Engineer: A valine on one of the target's strands lies beneath a cluster of binder side chains, with charged residues nearby. The target is a BON domain-containing protein from Paraburkholderia, possibly just one domain of it.

Target: MQNSKLITAVLAAALLAAASAYAQESSDATQSPPPLQKKVLRAQNRQTEHAVRKALTATKGLNSSGVVVLAKNGAVTLEGSVPEESQIALAQNAAQGVAQAKSVTNRLTVKEPGN

Starting minibinder: MPRRLRRKLELVFRLLRRRFPSDPIEVIGRRFAQSDPDDDDAPYYFIPRLIRFVPNRRVRRIARRLARVLDDNPEDYELTEYYINRLIRAIRRA

Modelled complex:
């Protein structure tokens, strides 16, 4: 039991020293971007979503009017609905073909018209 | 963003989901409601994505102006509130 207090104190001191070194080396990486950089990042996300939306709209046999495209840092999520099960794969394939889409998570469901 | 304005945005999403029910509006409204209230980026992220799914042209126009204020003047809370209030009124009258 007394040894655990000594081990804790040594680990705490080592963690504080390591945290100071890491914080000093990575301080720019851990802070929120300046407001102008946030605006650029938001514009990049919208551009990715626009490119995916364009690919969906150009896909024959796909009714994408119920599809929400959400992009953040190249990670694309497709959410909402399509009228037929076969269109889930069409939407996935169209989104995966977009250069800005680094990954695609497909959360689409089927909702037949009139439901 | 002040919590008061955040709560007005939550009302906007509730009104849209009630007035223009659709799967896309439901998805976006749910995602906004689940976002961290202290995440200042959530309004800037979800408002622009909403616009294409709103069938009413006047509501879309006001939402587009709000999205522009959020993107260009994110700390102008007076102007932000002005367009939120206009948006609430437009949804209620649609």
């Amino acid at each position: 039991m007394q040894n655990s207090k000594l081990i804790t104190a040594v680990l705490a001191a080592a963690l504080l020293a390591a945290a100071s070194a890491y914080a000093q080396e990575s301080s720019d990486a851990t802070q929120s971007p300046p407001p102008l950089q946030k605006k650029v990042l938001r514009a990049q996300n919208r551009q990715t979503e626009h490119a995916v939306r364009k690919a969906l709209t150009a896909t024959k046999g796909l009714n994408s009017s119920g599809v929400v495209v959400l992009a953040k840092n190249g990670a694309v999520t497709l959410e909402g609905s399509v009228p037929e099960e076969s269109q889930i794969a069409l939407a996935q394939n169209a989104a995966q073909g977009v250069a800005q889409a680094k990954s695609v998570t497909n959360r689409l469901t089927v909702k037949e018209p009139g439901n | 963003m002040p919590r008061r304005l955040r709560r007005k945005l939550e009302l906007v999403f509730r009104l849209l989901r009630r007035r223009f029910p659709s799967d896309p509006i439901e998805v976006i409204g749910r995602r906004f409601a689940q976002s961290d209230p202290d995440d200042d980026d959530a309004p800037y992220y979800f408002i622009p994505r909403l616009i294409r799914f709103v069938p009413n042209r006047r509501v879309r126009r006001i939402a587009r102006r709000l999205a522009r204020v959020l993107d260009d003047n994110p700390e102008d809370y007076e102007l932000t509130e002005y367009y939120i209030n206009r948006l609430i009124r437009a949804i209620r009258r649609a």

How do they meet?

Analyst: Every structure and effect here is computed by a predictive model, not measured. The binder's second helix lies across that valine, V68, and reaches the target's E79 and K111. Its third and fourth helices meet a target helix carrying K39, R42, R46, E49 and R53.

Engineer: Take three binder mutations together: D to Y at position 23, V to S at position 27 and R to H at position 30.

Analyst: The modelled interaction gets much weaker. In the second helix, D23 has a salt bridge to target K111 and a hydrogen bond to S81, whereas tyrosine only rests against them. S27 hydrogen-bonds to target E79 but leaves V68, and H30 loses arginine's salt bridge to E79. Any of these could contribute.

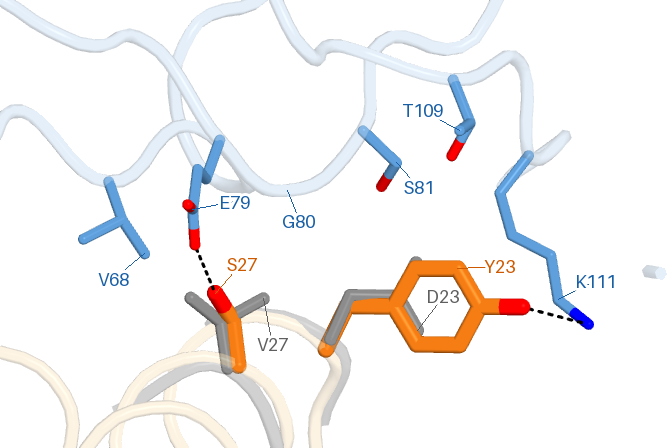
D to Y at position 23 and V to S at position 27 near target V68, E79, S81 and K111, with old side chains gray, new ones orange and target residues blue. These views use one predicted model apiece and draw its polar contacts as dashes; the discussion ignores those that don't recur across predictions.

Engineer: What about D to N at position 41?

Analyst: That weakens the modelled interaction. D41, in the binder's third helix, forms a salt bridge with target R42. Asparagine is similar in size but neutral and keeps no steady contact, so the charge probably helps.

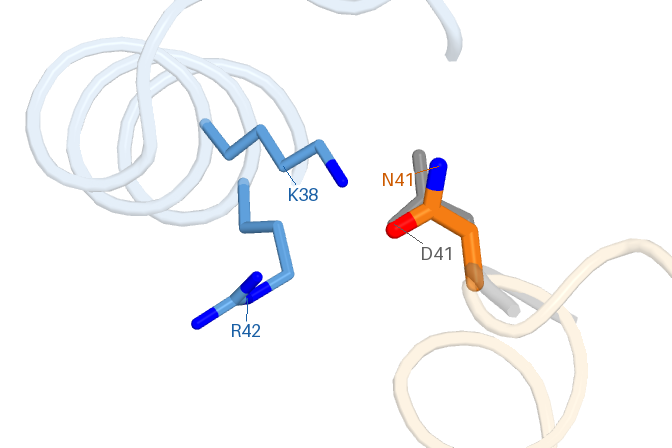
D to N at position 41, beside target K38 and R42.

Engineer: And A to L at position 63?

Analyst: The modelled interaction gets stronger, and this design becomes the incumbent, the best so far and the base for further mutations. Neither side chain at this fourth-helix position touches the target steadily. Binder Y45 gains packing against target K72, so the effect may be indirect.

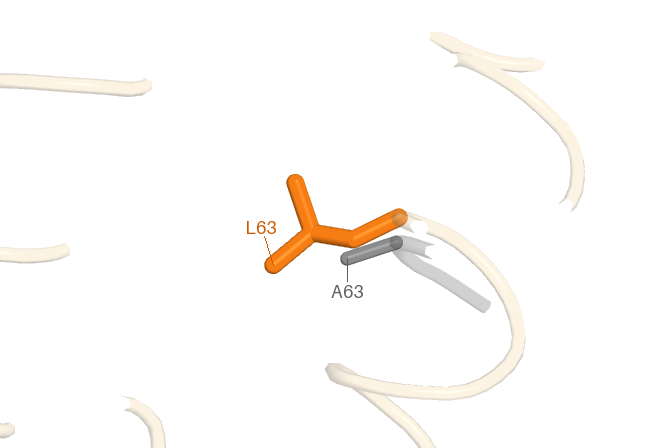
A to L at position 63, with no target residue close enough to draw.

Engineer: How about R to F at position 31, R to Y at position 49 and R to L at position 52?

Analyst: The modelled interaction is far weaker, and the binder can't be placed with confidence. In the incumbent, R31 pairs with target E79 and touches L70, R49 pairs with target E49, and R52 lies against target R53. Removing oppositely charged partners may be costly, but the individual effects can't be separated.

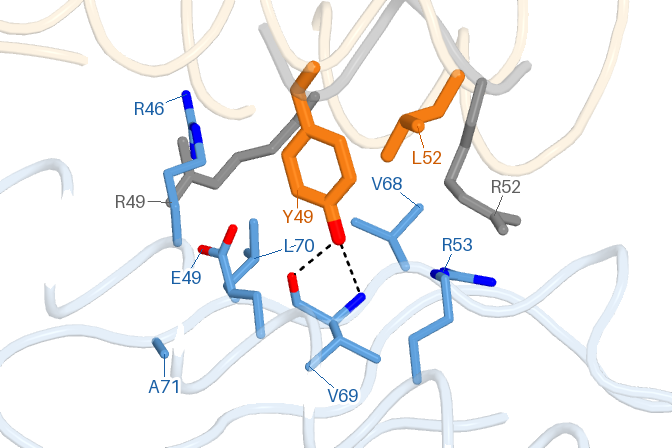
R to Y at position 49 and R to L at position 52, near target R46, E49 and R53.

Engineer: What does R to H at position 30 do alone?

Analyst: It gives a weaker modelled interaction. R30 only grazes target E79 in the incumbent, and the shorter, mostly neutral histidine has no steady contact. Binder Y45 also leaves target K72. Longer-range attraction to E79 might explain arginine's advantage.

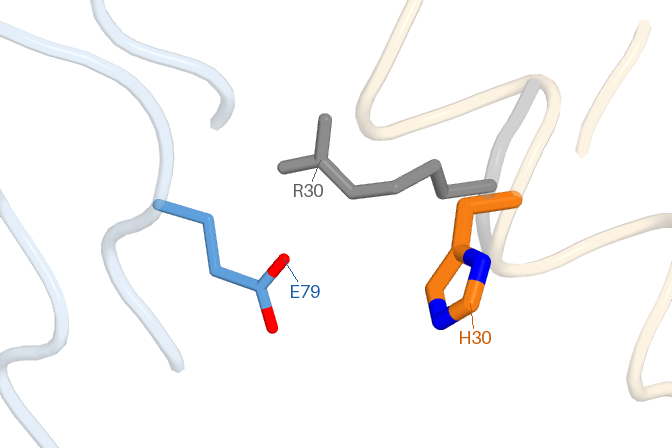
R to H at position 30, near target E79.

Engineer: And V to I at position 27?

Analyst: The modelled interaction weakens. Both side chains sit against target V68 and E79, but binder D23 loses its hydrogen bond to target S81, and binder Y45 its contact with target K72. The extra bulk may nudge the binder aside.

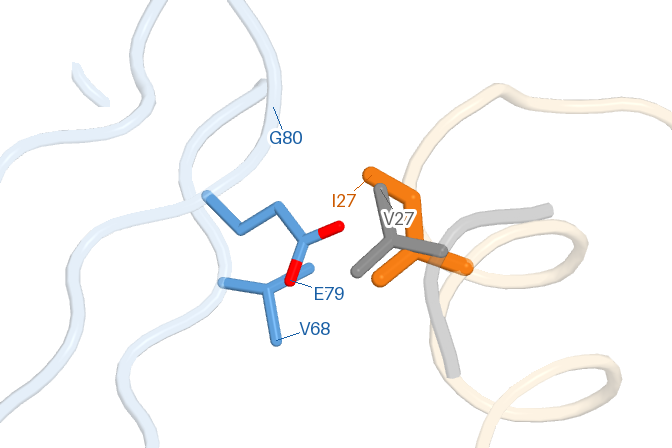
V to I at position 27, beside target V68, E79 and G80.

Engineer: Consider D to R at position 23, Y to L at position 45 and F to M at position 53.

Analyst: Together they leave the modelled interaction much weaker. R23 brings positive charge toward target K111 and loses aspartate's polar contacts. In the third helix, Y45 covers target L70, A71 and K72 and hydrogen-bonds to E49 and the A71 backbone, while leucine only skims E49 and A71. M53 scarcely reaches target V68, where phenylalanine packs. The blame may be shared.

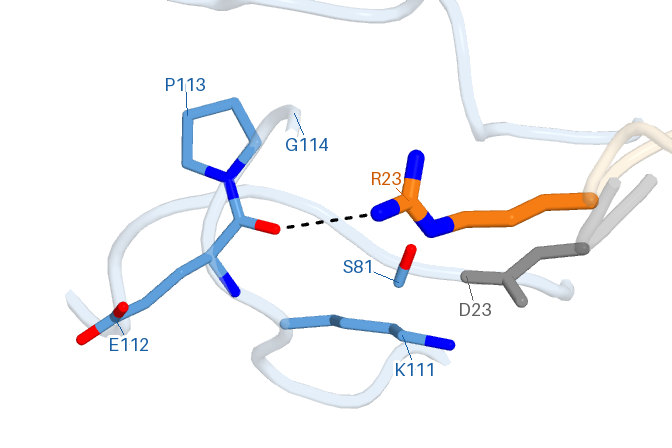
D to R at position 23, near target S81 and K111.

Engineer: What of V to I at position 27, R to K at position 30 and Y to L at position 45?

Analyst: The modelled interaction comes out weaker. I27 keeps valine's partners, K30 makes no steady contact, and L45 trades the target's strand for N45 on its helix. Binder D71 also loses its salt bridge to target R42. Since I27 is unfavorable alone, the other mutations' effects are unclear.

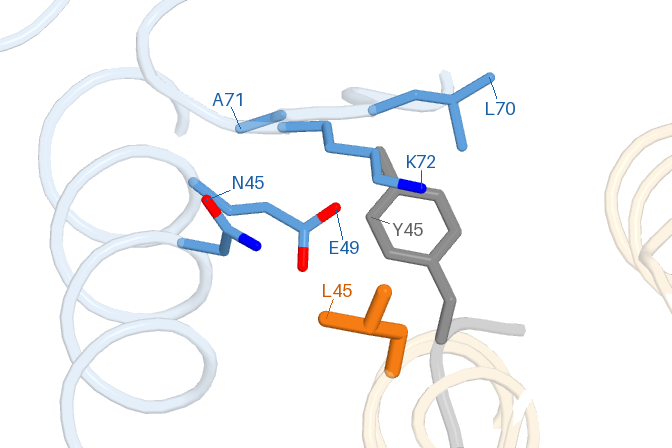
Y to L at position 45, among target N45, E49, L70, A71 and K72.

Engineer: Then D to Y at position 23, P to L at position 24 and R to Q at position 52?

Analyst: There is a large drop in the modelled interaction. Y23 exchanges target S81 and K111 for packing on G80, L24 keeps proline's partners G66 and V68, and Q52 lets go of target R53. Binder V27 also slips off V68. A new salt bridge from binder D39 to target K72 evidently doesn't compensate.

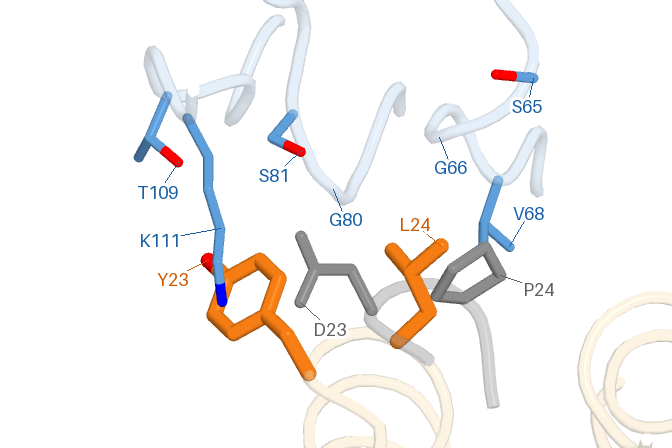
P to L at position 24 and D to Y at position 23, near target G66, V68, G80 and K111.

Engineer: And R to H at position 49?

Analyst: The modelled interaction is about the same, so the incumbent stays. Histidine replaces the salt bridge to target E49 with a hydrogen bond and adds packing on L70. That exchange suggests a full positive charge is optional here.

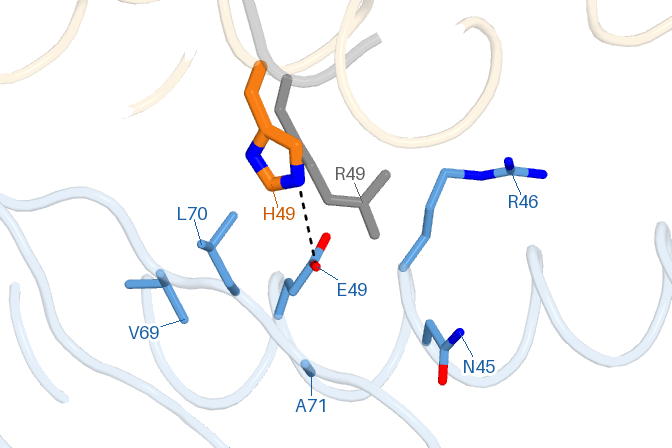
R to H at position 49, beside target E49 and L70.

Engineer: What happens with I to G at position 28?

Analyst: The modelled interaction gets far weaker. Binder I28 rests on target V68, and glycine has no side chain to do so. Binder Y45 also loses its hydrogen bond to target E49. Lost hydrophobic burial is a likely cause, and glycine may loosen the second helix too.

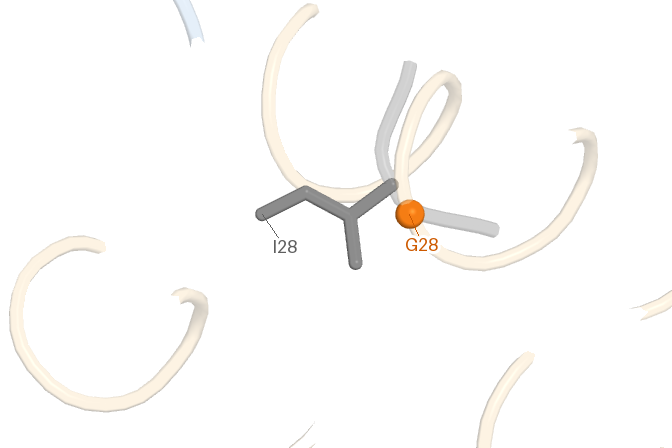
I to G at position 28, with the old binder laid onto the new pose and no target residue close enough to draw.

Engineer: How about A to L at position 33, Y to F at position 45 and R to N at position 93?

Analyst: These strengthen the modelled interaction, and all join L63 in the incumbent. F45 still covers target L70, A71 and K72 without tyrosine's hydrogen bonds, suggesting the ring is enough. Positions 33 and 93, in the second and fifth helices, make no steady target contact, and binder D41 loses its salt bridge to target R42. No single mutation can be credited.

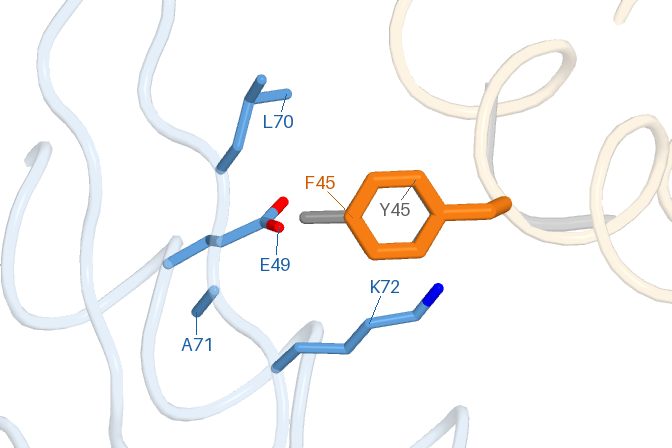
Y to F at position 45, beside target E49, L70, A71 and K72.

Engineer: And R to H at position 52?

Analyst: A weaker modelled interaction results. Histidine still touches target R53 and removes the close pairing of like charges, so the contacts don't explain the loss. Arginines can stack despite their charge, which may apply here.

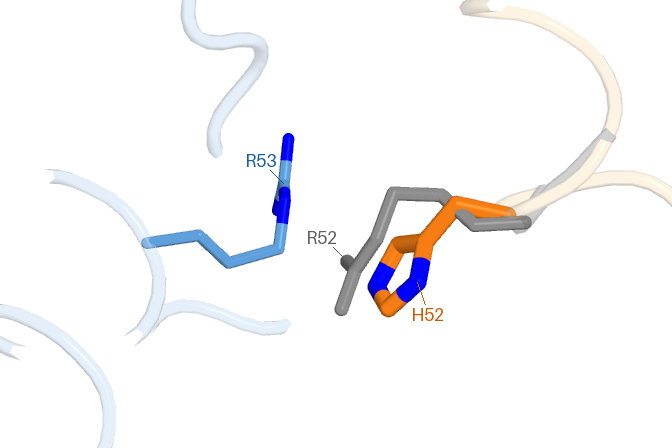
R to H at position 52, next to target R53.

Engineer: What about L to M at position 5?

Analyst: The modelled interaction is essentially unchanged, and L5 stays. Both residues are hydrophobic, and neither makes steady target contact from the binder's first helix.

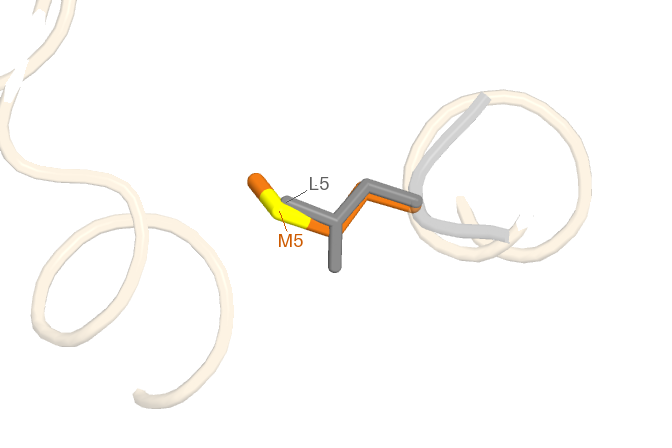
L to M at position 5, with no target residue close enough to draw.

Engineer: And P to Y at position 48?

Analyst: The modelled interaction grows stronger, making this the incumbent. In the third helix, proline hardly reaches target R46, while tyrosine packs against it, plausibly because aromatic rings suit arginine's flat, charged end. Binder Y44 gains a hydrogen bond to R46, and binder D41 regains its salt bridge to target R42.

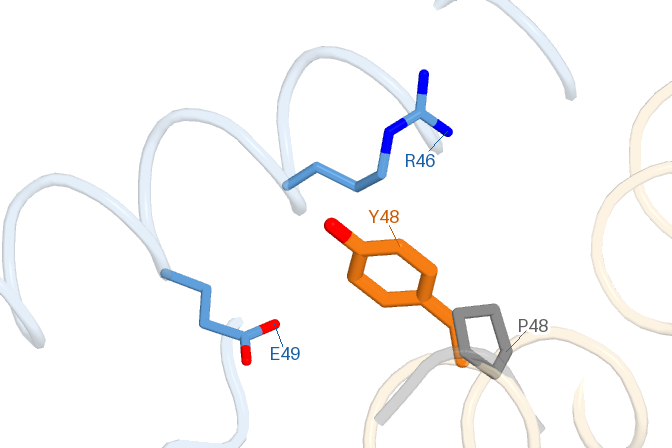
P to Y at position 48, near target R46 and E49.

Engineer: Take D to V at position 23, P to L at position 24 and F to Y at position 53.

Analyst: They make the modelled interaction much weaker. V23 loses target S81 and K111, while L24 stays on G66 and V68. Y53 hydrogen-bonds to target R53 but gives up V68. Uncovering that valine may matter, though no mutation is isolated.

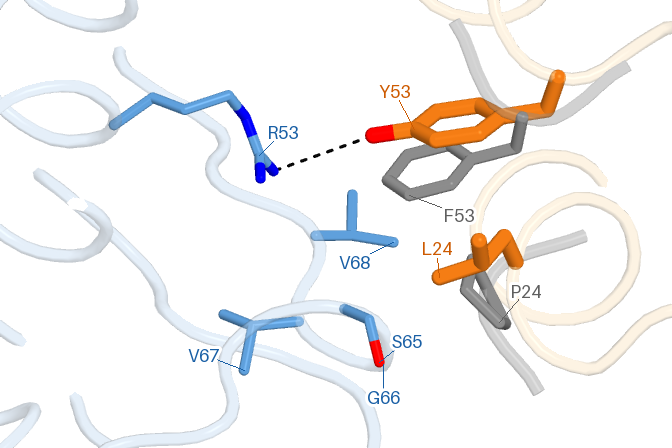
P to L at position 24 and F to Y at position 53, near target R53, G66 and V68.

Engineer: What does V to A at position 27 do?

Analyst: The modelled interaction holds about level, and V27 remains. Alanine leaves target V68 and just brushes E79 and G80. Given the isoleucine result, this position seems to tolerate shrinking better than growing.

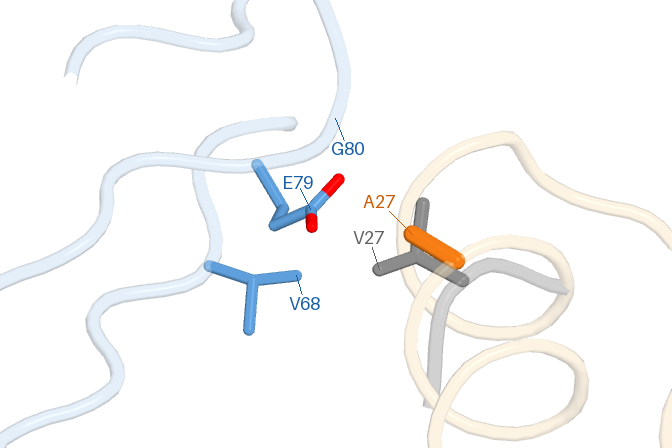
V to A at position 27, beside target V68, E79 and G80.

Engineer: And D to T at position 23?

Analyst: Little changes in the modelled interaction, so D23 stays. Threonine packs against target G80 and S81, without the hydrogen bond or the K111 salt bridge. Those bonds therefore look replaceable, and their loss alone may not explain the earlier large drops.

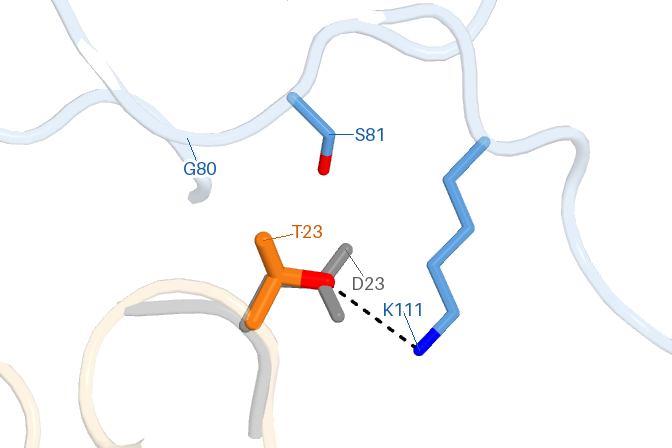
D to T at position 23, near target G80, S81 and K111.

Engineer: Which design comes out best overall?

Analyst: The one carrying L33, F45, Y48, L63 and N93. Its modelled interaction is far stronger than the starting design's, and its interface is predicted with confidence.

Final sequence: MPRRLRRKLELVFRLLRRRFPSDPIEVIGRRFLQSDPDDDDAPYFFIYRLIRFVPNRRVRRILRRLARVLDDNPEDYELTEYYINRLIRAIRNA

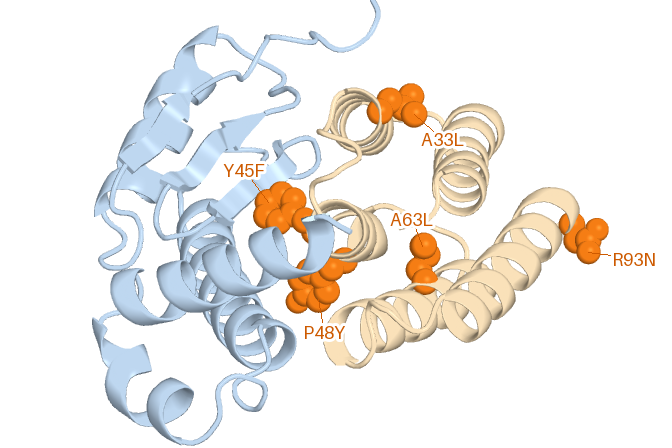
The whole final complex, with the target pale blue, the binder pale orange and side chains that differ from the start as orange spheres.

Engineer: So what does this target want from a binder?

Analyst: The predictions favor hydrophobic cover on its strand, with binder I28 on target V68, flanked by P24 and F53, and an aromatic ring at position 45 over target L70 to K72. On the target's helix, they favor tyrosine at position 48 against R46 and an acid at 41 facing R42. Binder D71 and D72 also pair with that helix's basic residues, though neither is varied.

Binder R31 pairs with target E79, and arginine does better than histidine at 30 and 52, while either serves at 49. Small side chains suit 23 and 27: aspartate or threonine at the former, valine or alanine at the latter. The predictions argue against glycine at 28, extra bulk at 27, neutralizing 41, and replacing the arginines at 31, 49 and 52 with hydrophobic or aromatic residues all at once.